Researcher: The target is beta-lactamase inhibitor (BLIP) from Alphaproteobacteria: MGERGVFEAAGRVKRVLTAAAVGVAVASSAGVLHASDCKVSLAQFGALRTGMSYAEAVAVLGCDGVVMSHMDMAGIVTTMFMWEGRGFGANMNAMFQNDALVSKAQFGLR

The starting nanobody, numbered sequentially along its chain, is: QLQLVESGGGLVQAGGSLRLSCTASGSVFEMGWFRQGPGKEREFVASITTIRGTTYYVDSVKGRFTISRDNAKNTLYLQMNSLKSEDTAVYYCAASTLYGYISSLHWGKGTRVTVSS

Predicted starting complex, target first:
Amino acid sequence: MGERGVFEAAGRVKRVLTAAAVGVAVASSAGVLHASDCKVSLAQFGALRTGMSYAEAVAVLGCDGVVMSHMDMAGIVTTMFMWEGRGFGANMNAMFQNDALVSKAQFGLR
Amino acid sequence: QLQLVESGGGLVQAGGSLRLSCTASGSVFEMGWFRQGPGKEREFVASITTIRGTTYYVDSVKGRFTISRDNAKNTLYLQMNSLKSEDTAVYYCAASTLYGYISSLHWGKGTRVTVSS
């Protein structure tokens, strides 16, 4: 079951990058990345390593996550992000403390 | 302990419309509908994610079905238009949720849709 989204499979990134502000104009159908096209794979998840910064993780994953929680306790800032994967319910999360990856988990990624 | 309560199934003539609803009792990251027709395996119909609002549809329903969600009511809707006899099935609400950072899948009991000629 779970074939939802496999077609996206195709996805995104097009943003290859293309400019708008005006200039980016958008060749809108070509080369423009969209947050809604962000889907991460099991291989990308597996490439994340403890200690990576958020920016390094985004470079591996190909897109920004969505903040799911953010806490500051005694000077330690902990932020958890989530990403969507392909297939129903497929997702991952990653927790960063002071901009260093400290844990990650996934469900249903391929 | 996520609970999914479906409603809106019934008998409808071909070409008609029906709206299914599913209310979740807790936080969800994706909700969707699957269906199982007579003699067939359960198949994906449509879904929507809560973090980005991304929607997905199986090809056979594109343009006829619209999935949406009312965040305040924690309720998923499936508007089904231009119904065909092939859409006859039990429709199951499904949700993905996260408790303690562990994802799990949950299913409703299903609601029957019968499309008559």

Modeller: All structures and binding effects here are computed estimates, with no experiment behind them.

Researcher: In the binder's CDR2 loop, Thr54 hydrogen-bonds to target Glu84. Would p.Thr54Tyr loosen the grip?

Modeller: Yes, the predicted grip loosens, so Thr54 stays. Tyrosine lies along target Ser36 to Lys39, bonding to the backbone of Ser36 and Cys38. The Glu84 bond disappears, and binder Arg52 leaves target Val66 and Glu84, suggesting that the bulky ring disturbs its neighbours.

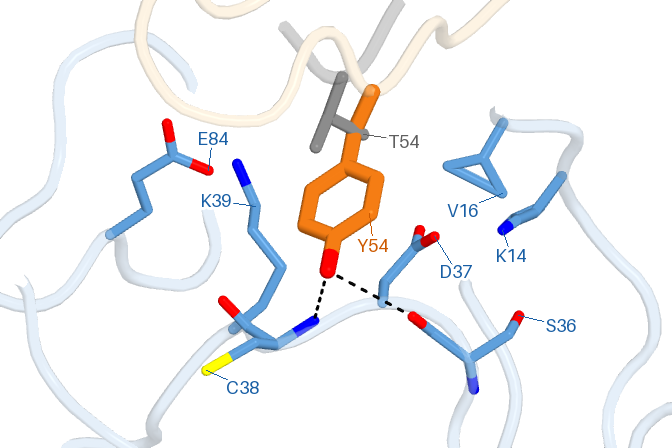
The p.Thr54Tyr edit, old side chain gray and new orange, with target residues including Ser36 to Lys39 and Glu84 in blue. The close-ups each come from a single predicted structure, whose polar contacts are dashed; the text counts only contacts that most of the models share.

Researcher: Binder Ile51 rests on target strand residues Val66, Met68, Met82 and Glu84. Does p.Ile51Ala make a better or worse binder?

Modeller: A worse one, by prediction, so it is dropped. Alanine reaches only Val66 and the binder shifts. A methyl group probably covers too little of this largely hydrophobic patch.

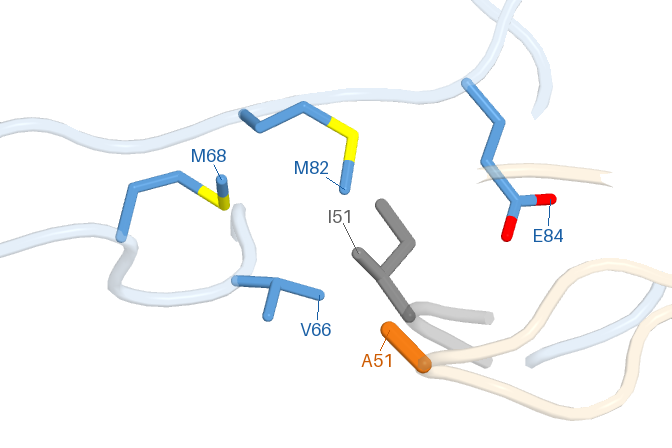
The p.Ile51Ala edit with target Val66, Met68, Met82 and Glu84.

Researcher: In CDR3, binder Ser103 hydrogen-bonds to target Asn91 and touches Phe107. Which binds more tightly, p.Ser103Thr or the parent sequence?

Modeller: The mutant is predicted to, and becomes the parent sequence. Threonine keeps both contacts, although binder Ile51 and Thr54 lose touch with target Glu84. Its branching may steady the hydroxyl against these strands.

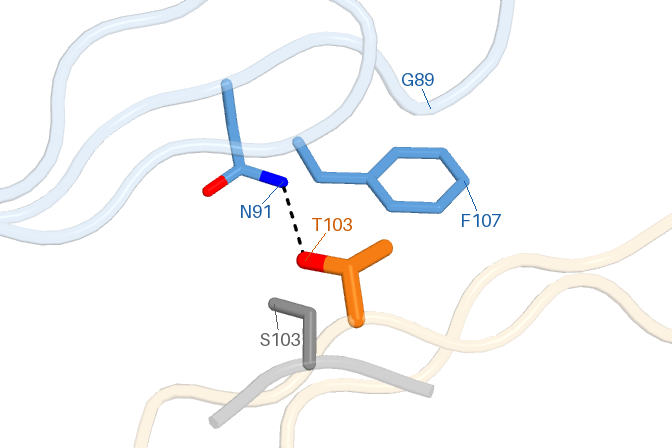
The p.Ser103Thr edit with target Gly89, Asn91 and Phe107.

Researcher: In CDR1, binder Phe29 now touches target Met82, Gly89 and Asn91. How does p.Phe29Tyr affect recognition?

Modeller: Predicted recognition is essentially unchanged, and Phe29 stays. The binder moves, leaving tyrosine against Met82 alone. Binder Thr54 regains its bond to target Glu84, perhaps compensating.

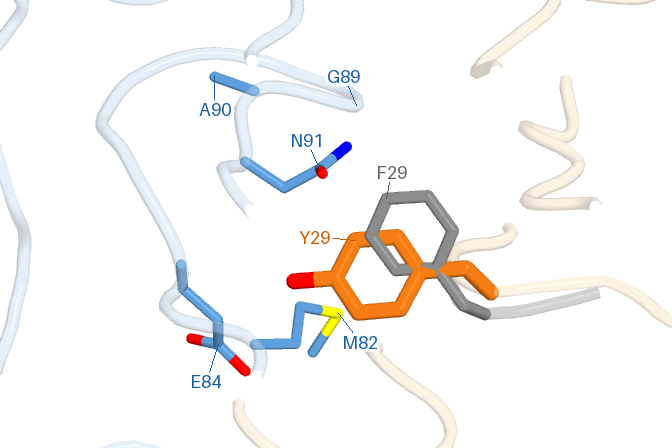
The p.Phe29Tyr edit with target Met82, Glu84, Gly89 and Asn91.

Researcher: Binder Leu98, in CDR3, only grazes target Met68, Met82 and Asn93. Would p.Leu98Met lose grip?

Modeller: No, the expected grip is about the same, so leucine remains. Methionine skims target Met68, Met82 and Asn91, apparently trading one loose hydrophobic fit for another.

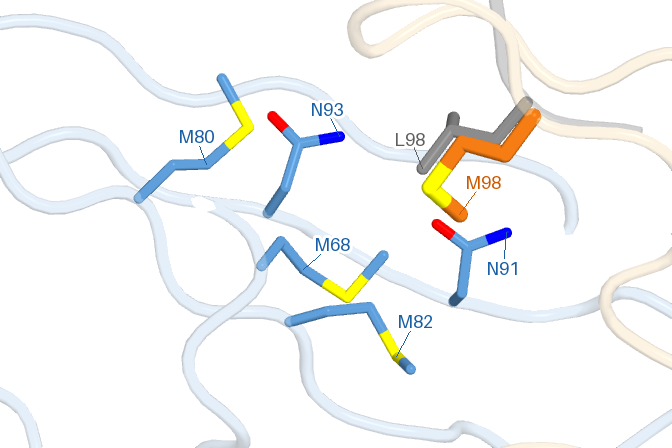
The p.Leu98Met edit with target Met68, Met82, Asn91 and Asn93.

Researcher: Binder Leu105 lies against target Phe88, in a loop, and Phe107, on a strand. Is p.Leu105His a better or worse binder?

Modeller: Worse in the model, and it is set aside. Histidine meets both rings, but the binder repositions. A polar imidazole probably suits this oily surface less than leucine does.

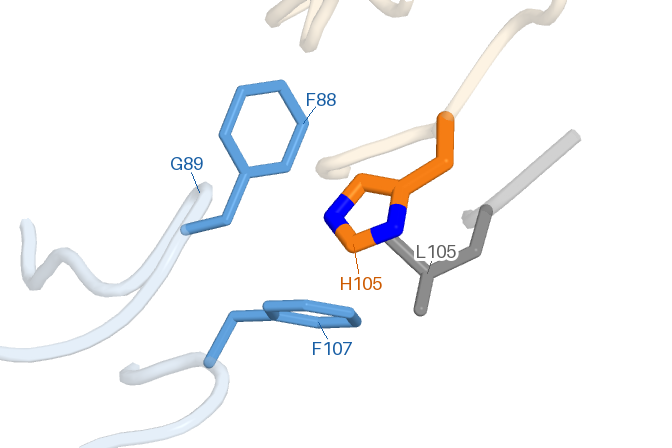
The p.Leu105His edit with target Phe88, Gly89 and Phe107.

Researcher: Return to binder Leu98, at the fringe of target Met68, Met82 and Asn93. Which holds more tightly, p.Leu98Glu or the parent sequence?

Modeller: The parent sequence, by a wide predicted margin. Glutamate just brushes target Met82, Asn91 and Asn93, and the binder shifts, separating its Phe29 from target Gly89 and its Tyr101 from target Met95. Since methionine is tolerated, the likely problem is an unpaired charge beside hydrophobic side chains.

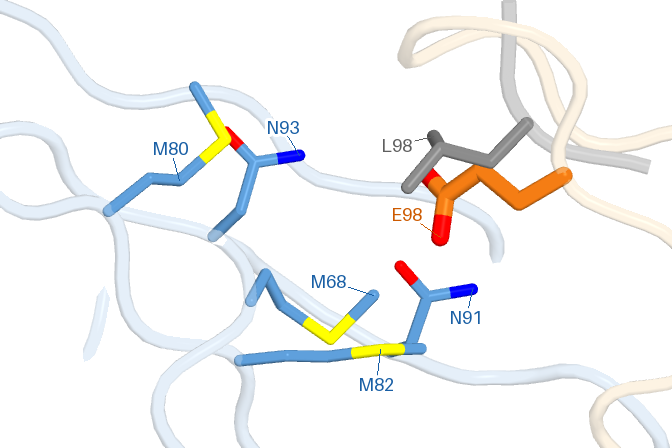
The p.Leu98Glu edit with target Met68, Met82, Asn91 and Asn93.

Researcher: Binder Tyr101, in CDR3, sits on target Met80, Asn93 and Met95. What does p.Tyr101Phe do to recognition?

Modeller: Modelled recognition improves, and the edit is carried forward. Phenylalanine keeps those partners and adds target Ser103 and Ala105, while binder Thr54 bonds to target Glu84 again. Without its hydroxyl, the ring may settle more snugly by the methionines.

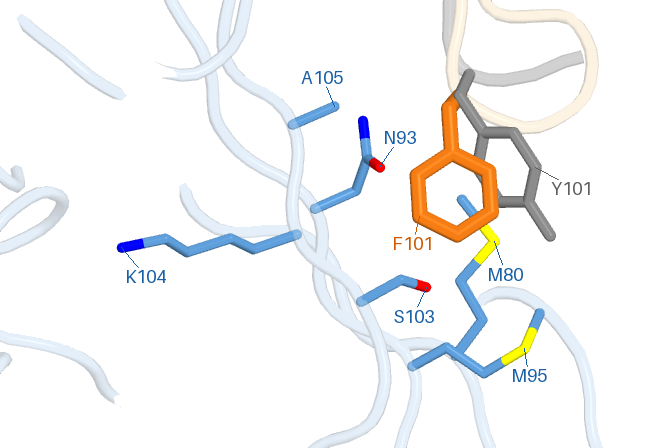
The p.Tyr101Phe edit with target Met80, Asn93, Met95, Ser103 and Ala105.

Researcher: In this parent sequence, binder Phe29 touches only target Met82. Would p.Phe29Tyr weaken the grip here?

Modeller: No, the computed grip stays similar, and Phe29 is retained. Tyrosine also reaches target Glu84, Gly89 and Asn91, but the wider contact brings no evident benefit.

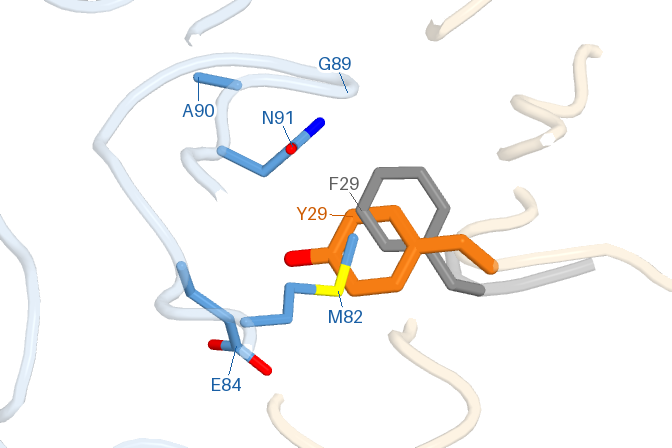
The p.Phe29Tyr edit with target Met82, Glu84, Gly89 and Asn91.

Researcher: Binder Glu30 leans on target Phe88 and hydrogen-bonds to the backbone of Gly89. Does p.Glu30Tyr give a better or worse binder?

Modeller: A far worse one is predicted, so Glu30 stays. The mutant cannot be placed reliably on the target, leaving its contacts unknown. A large ring plausibly cannot reproduce glutamate's fit against this loop.

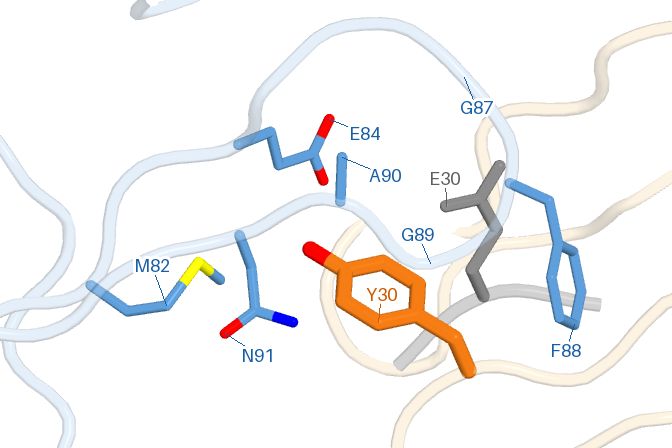
The p.Glu30Tyr edit with target residues including Phe88 and Gly89.

Researcher: Binder Tyr56 touches target loop residue Lys39, and binder Leu105 touches target Phe88 and Phe107. Which binds more tightly, p.Tyr56Trp+p.Leu105Phe or the parent sequence?

Modeller: The parent sequence is expected to, and it stands. Both new rings keep those partners, and binder Glu30 gains a salt bridge to Lys39. However, the binder shifts and its Phe101 leaves target Met95 and Ala105. Added bulk may be responsible, though neither edit can be singled out.

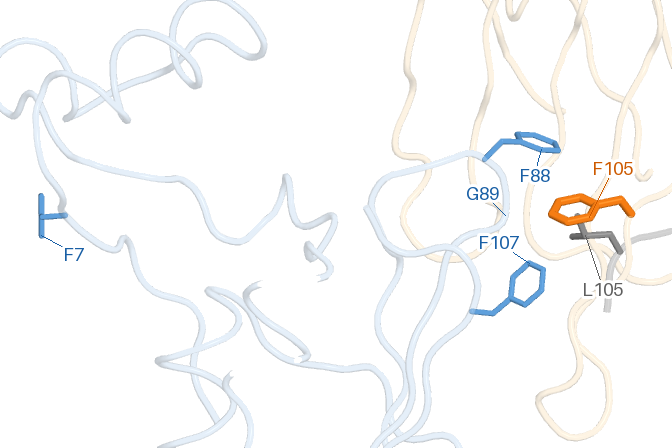
The p.Leu105Phe edit with target Phe7, Phe88, Gly89 and Phe107.

Researcher: Binder Phe101 covers target Met80, Asn93, Met95, Ser103 and Ala105. How does recognition respond to p.Phe101Gly?

Modeller: It looks essentially the same in the prediction, so the parent sequence is unchanged. The binder resettles, and the glycine backbone hydrogen-bonds to target Asn93, which may offset losing the ring.

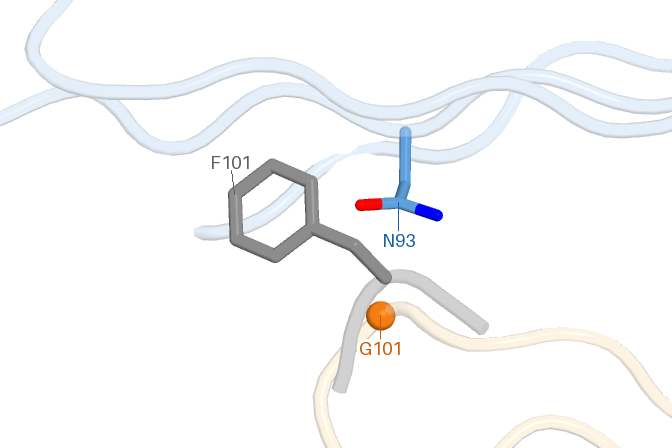
The p.Phe101Gly edit with target Asn93, the old binder overlaid on the new pose.

Researcher: Would replacing that same ring through p.Phe101Val cost grip?

Modeller: Yes, the modelled grip loosens, and valine is not kept. It touches only target Asn93 and Ala105, seemingly offering neither phenylalanine's reach nor the backbone bond that flexible glycine makes.

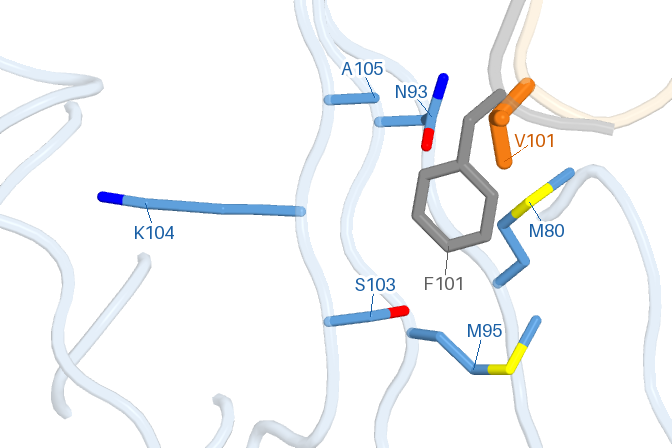
The p.Phe101Val edit with target Met80, Asn93, Met95 and Ala105.

Researcher: Binder Val28, in CDR1, has no stable target contact, while Phe101 covers the patch around target Asn93. Is p.Val28Ser+p.Phe101Gly better or worse?

Modeller: It is a better predicted binder, and both edits enter the parent sequence. Gly101 bonds to Asn93 through its backbone, and binder Leu98 settles against target Met68 and Asn93. Target Glu84 gains a bond from binder Tyr56 but loses binder Thr49 and Arg52. Since glycine alone is neutral, Ser28 appears to help in this pairing. It has no lasting target contact, so how it helps is unclear.

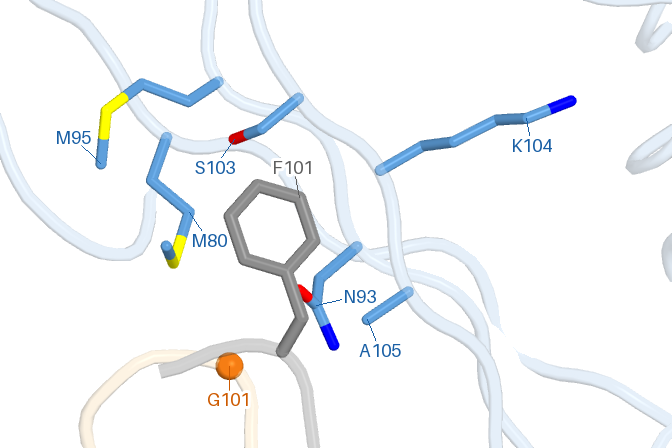
The p.Phe101Gly edit with target Met80, Asn93, Met95 and Ala105.

Researcher: Binder Phe29 now meets target Met82 and Gly89, and binder Leu105 still meets target Phe88 and Phe107. Which holds more tightly, p.Phe29Tyr+p.Leu105Ile or the parent sequence?

Modeller: The parent sequence, by prediction, so neither edit is kept. Tyrosine adds hydrogen bonds to target Asn91 and the Gly89 backbone, and isoleucine keeps both phenylalanines. These contacts do not explain the loss.

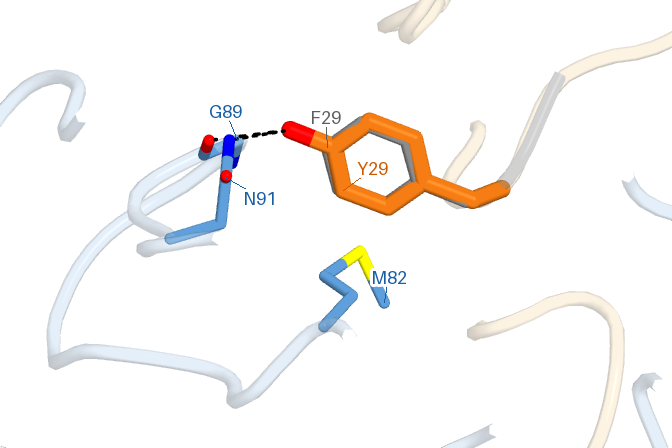
The p.Phe29Tyr edit with target Met82, Gly89 and Asn91, the old binder overlaid on the new pose.

Researcher: Binder Thr50, in CDR2, has no consistent target partner. What is the effect of p.Thr50Val on recognition?

Modeller: Computed recognition is about the same, and threonine stays. Valine is similar in size and also forms no persistent contact, which probably explains the tolerance.

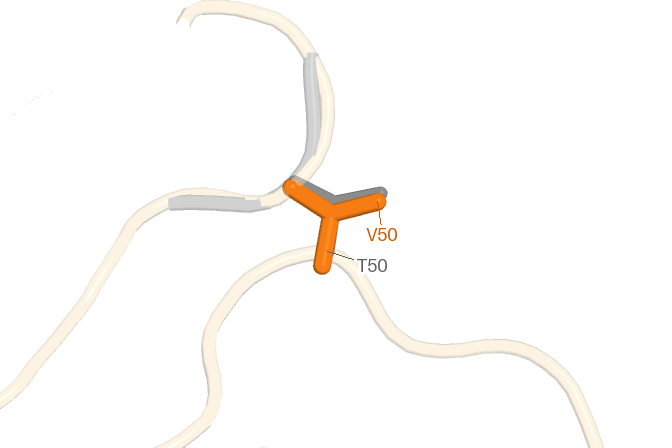
The p.Thr50Val edit, the old binder overlaid on the new pose, with no target residue near enough to draw.

Researcher: With binder Phe29 against target Met82 and Gly89, would p.Phe29Tyr alone loosen the grip?

Modeller: Yes, the predicted grip loosens greatly, so Phe29 remains. Tyrosine again bonds to target Asn91 and the Gly89 backbone, while binder Arg52 loses target Val66. The edit is neutral in earlier parent sequences, so perhaps this arrangement accommodates the hydroxyl only at a cost elsewhere.

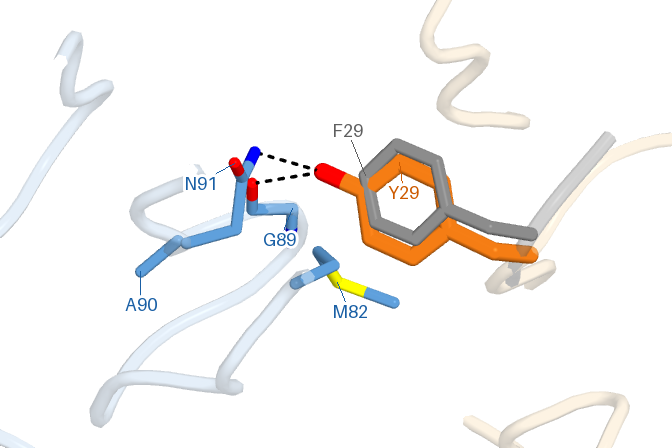
The p.Phe29Tyr edit with target Met82, Gly89, Ala90 and Asn91.

Researcher: Binder Arg52 touches target Val66, and binder Leu98 touches target Met68, Met82 and Asn93. Does p.Arg52Asn+p.Leu98Trp make a better or worse binder?

Modeller: A much worse one in the model, and both edits are dropped. Asparagine finds no stable partner, while tryptophan keeps leucine's and adds target Met80. Either the lost Val66 contact or the bulky indole could be responsible.

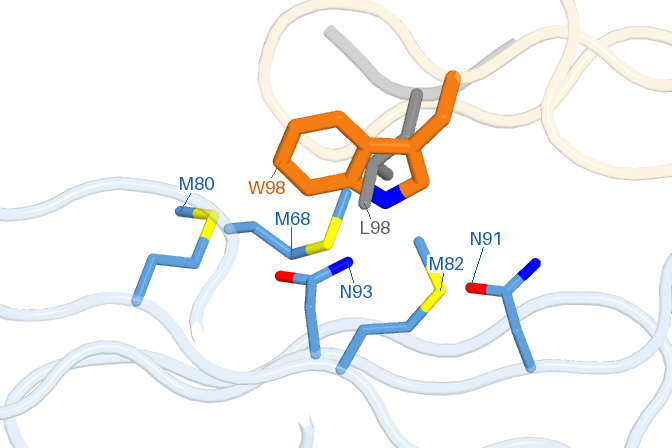
The p.Leu98Trp edit with target Met68, Met80, Met82, Asn91 and Asn93.

Researcher: Which design comes out best overall?

Modeller: The p.Val28Ser+p.Tyr101Gly+p.Ser103Thr mutant, which has a confidently modelled interface and is predicted to bind far better than the start: QLQLVESGGGLVQAGGSLRLSCTASGSSFEMGWFRQGPGKEREFVASITTIRGTTYYVDSVKGRFTISRDNAKNTLYLQMNSLKSEDTAVYYCAASTLYGGITSLHWGKGTRVTVSS

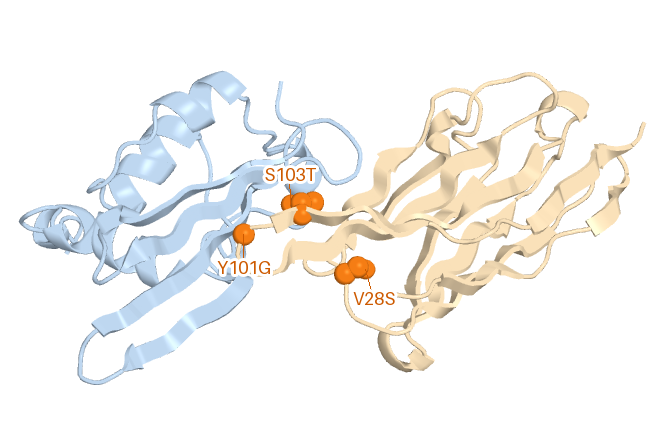
The final complex, target pale blue and binder pale orange, with side chains that differ from the start as orange spheres.

Researcher: What does this target want from a binder?

Modeller: The predictions favor hydrophobic cover combined with well-placed hydrogen bonds. Target Phe88 is surrounded by binder Glu30, Phe34, Ser47, Ala94 and Leu105, with Glu30 also bonding to the target's Gly89 backbone. Along the strands, binder Ile51 and Arg52 cover target Val66, binder Phe29 meets target Met82, and an uncharged, leucine-sized side chain at binder position 98 suits target Met68 and Met82.

For polar contacts, they favor binder Thr103 against target Asn91, and retain binder Tyr56 between target Lys39 and Glu84. Binder position 101 can use phenylalanine for packing or glycine for a backbone bond, and does best as glycine paired with Ser28.

On the binder, they disfavor alanine at 51, glutamate at 98, valine at 101, histidine at 105, and tyrosine at 30 or 54. Tyrosine at 29 is neutral at best, and both paired edits introducing tryptophan fare poorly. Extra contacts alone do not ensure tighter predicted binding, so each edit needs judging in the sequence that will carry it.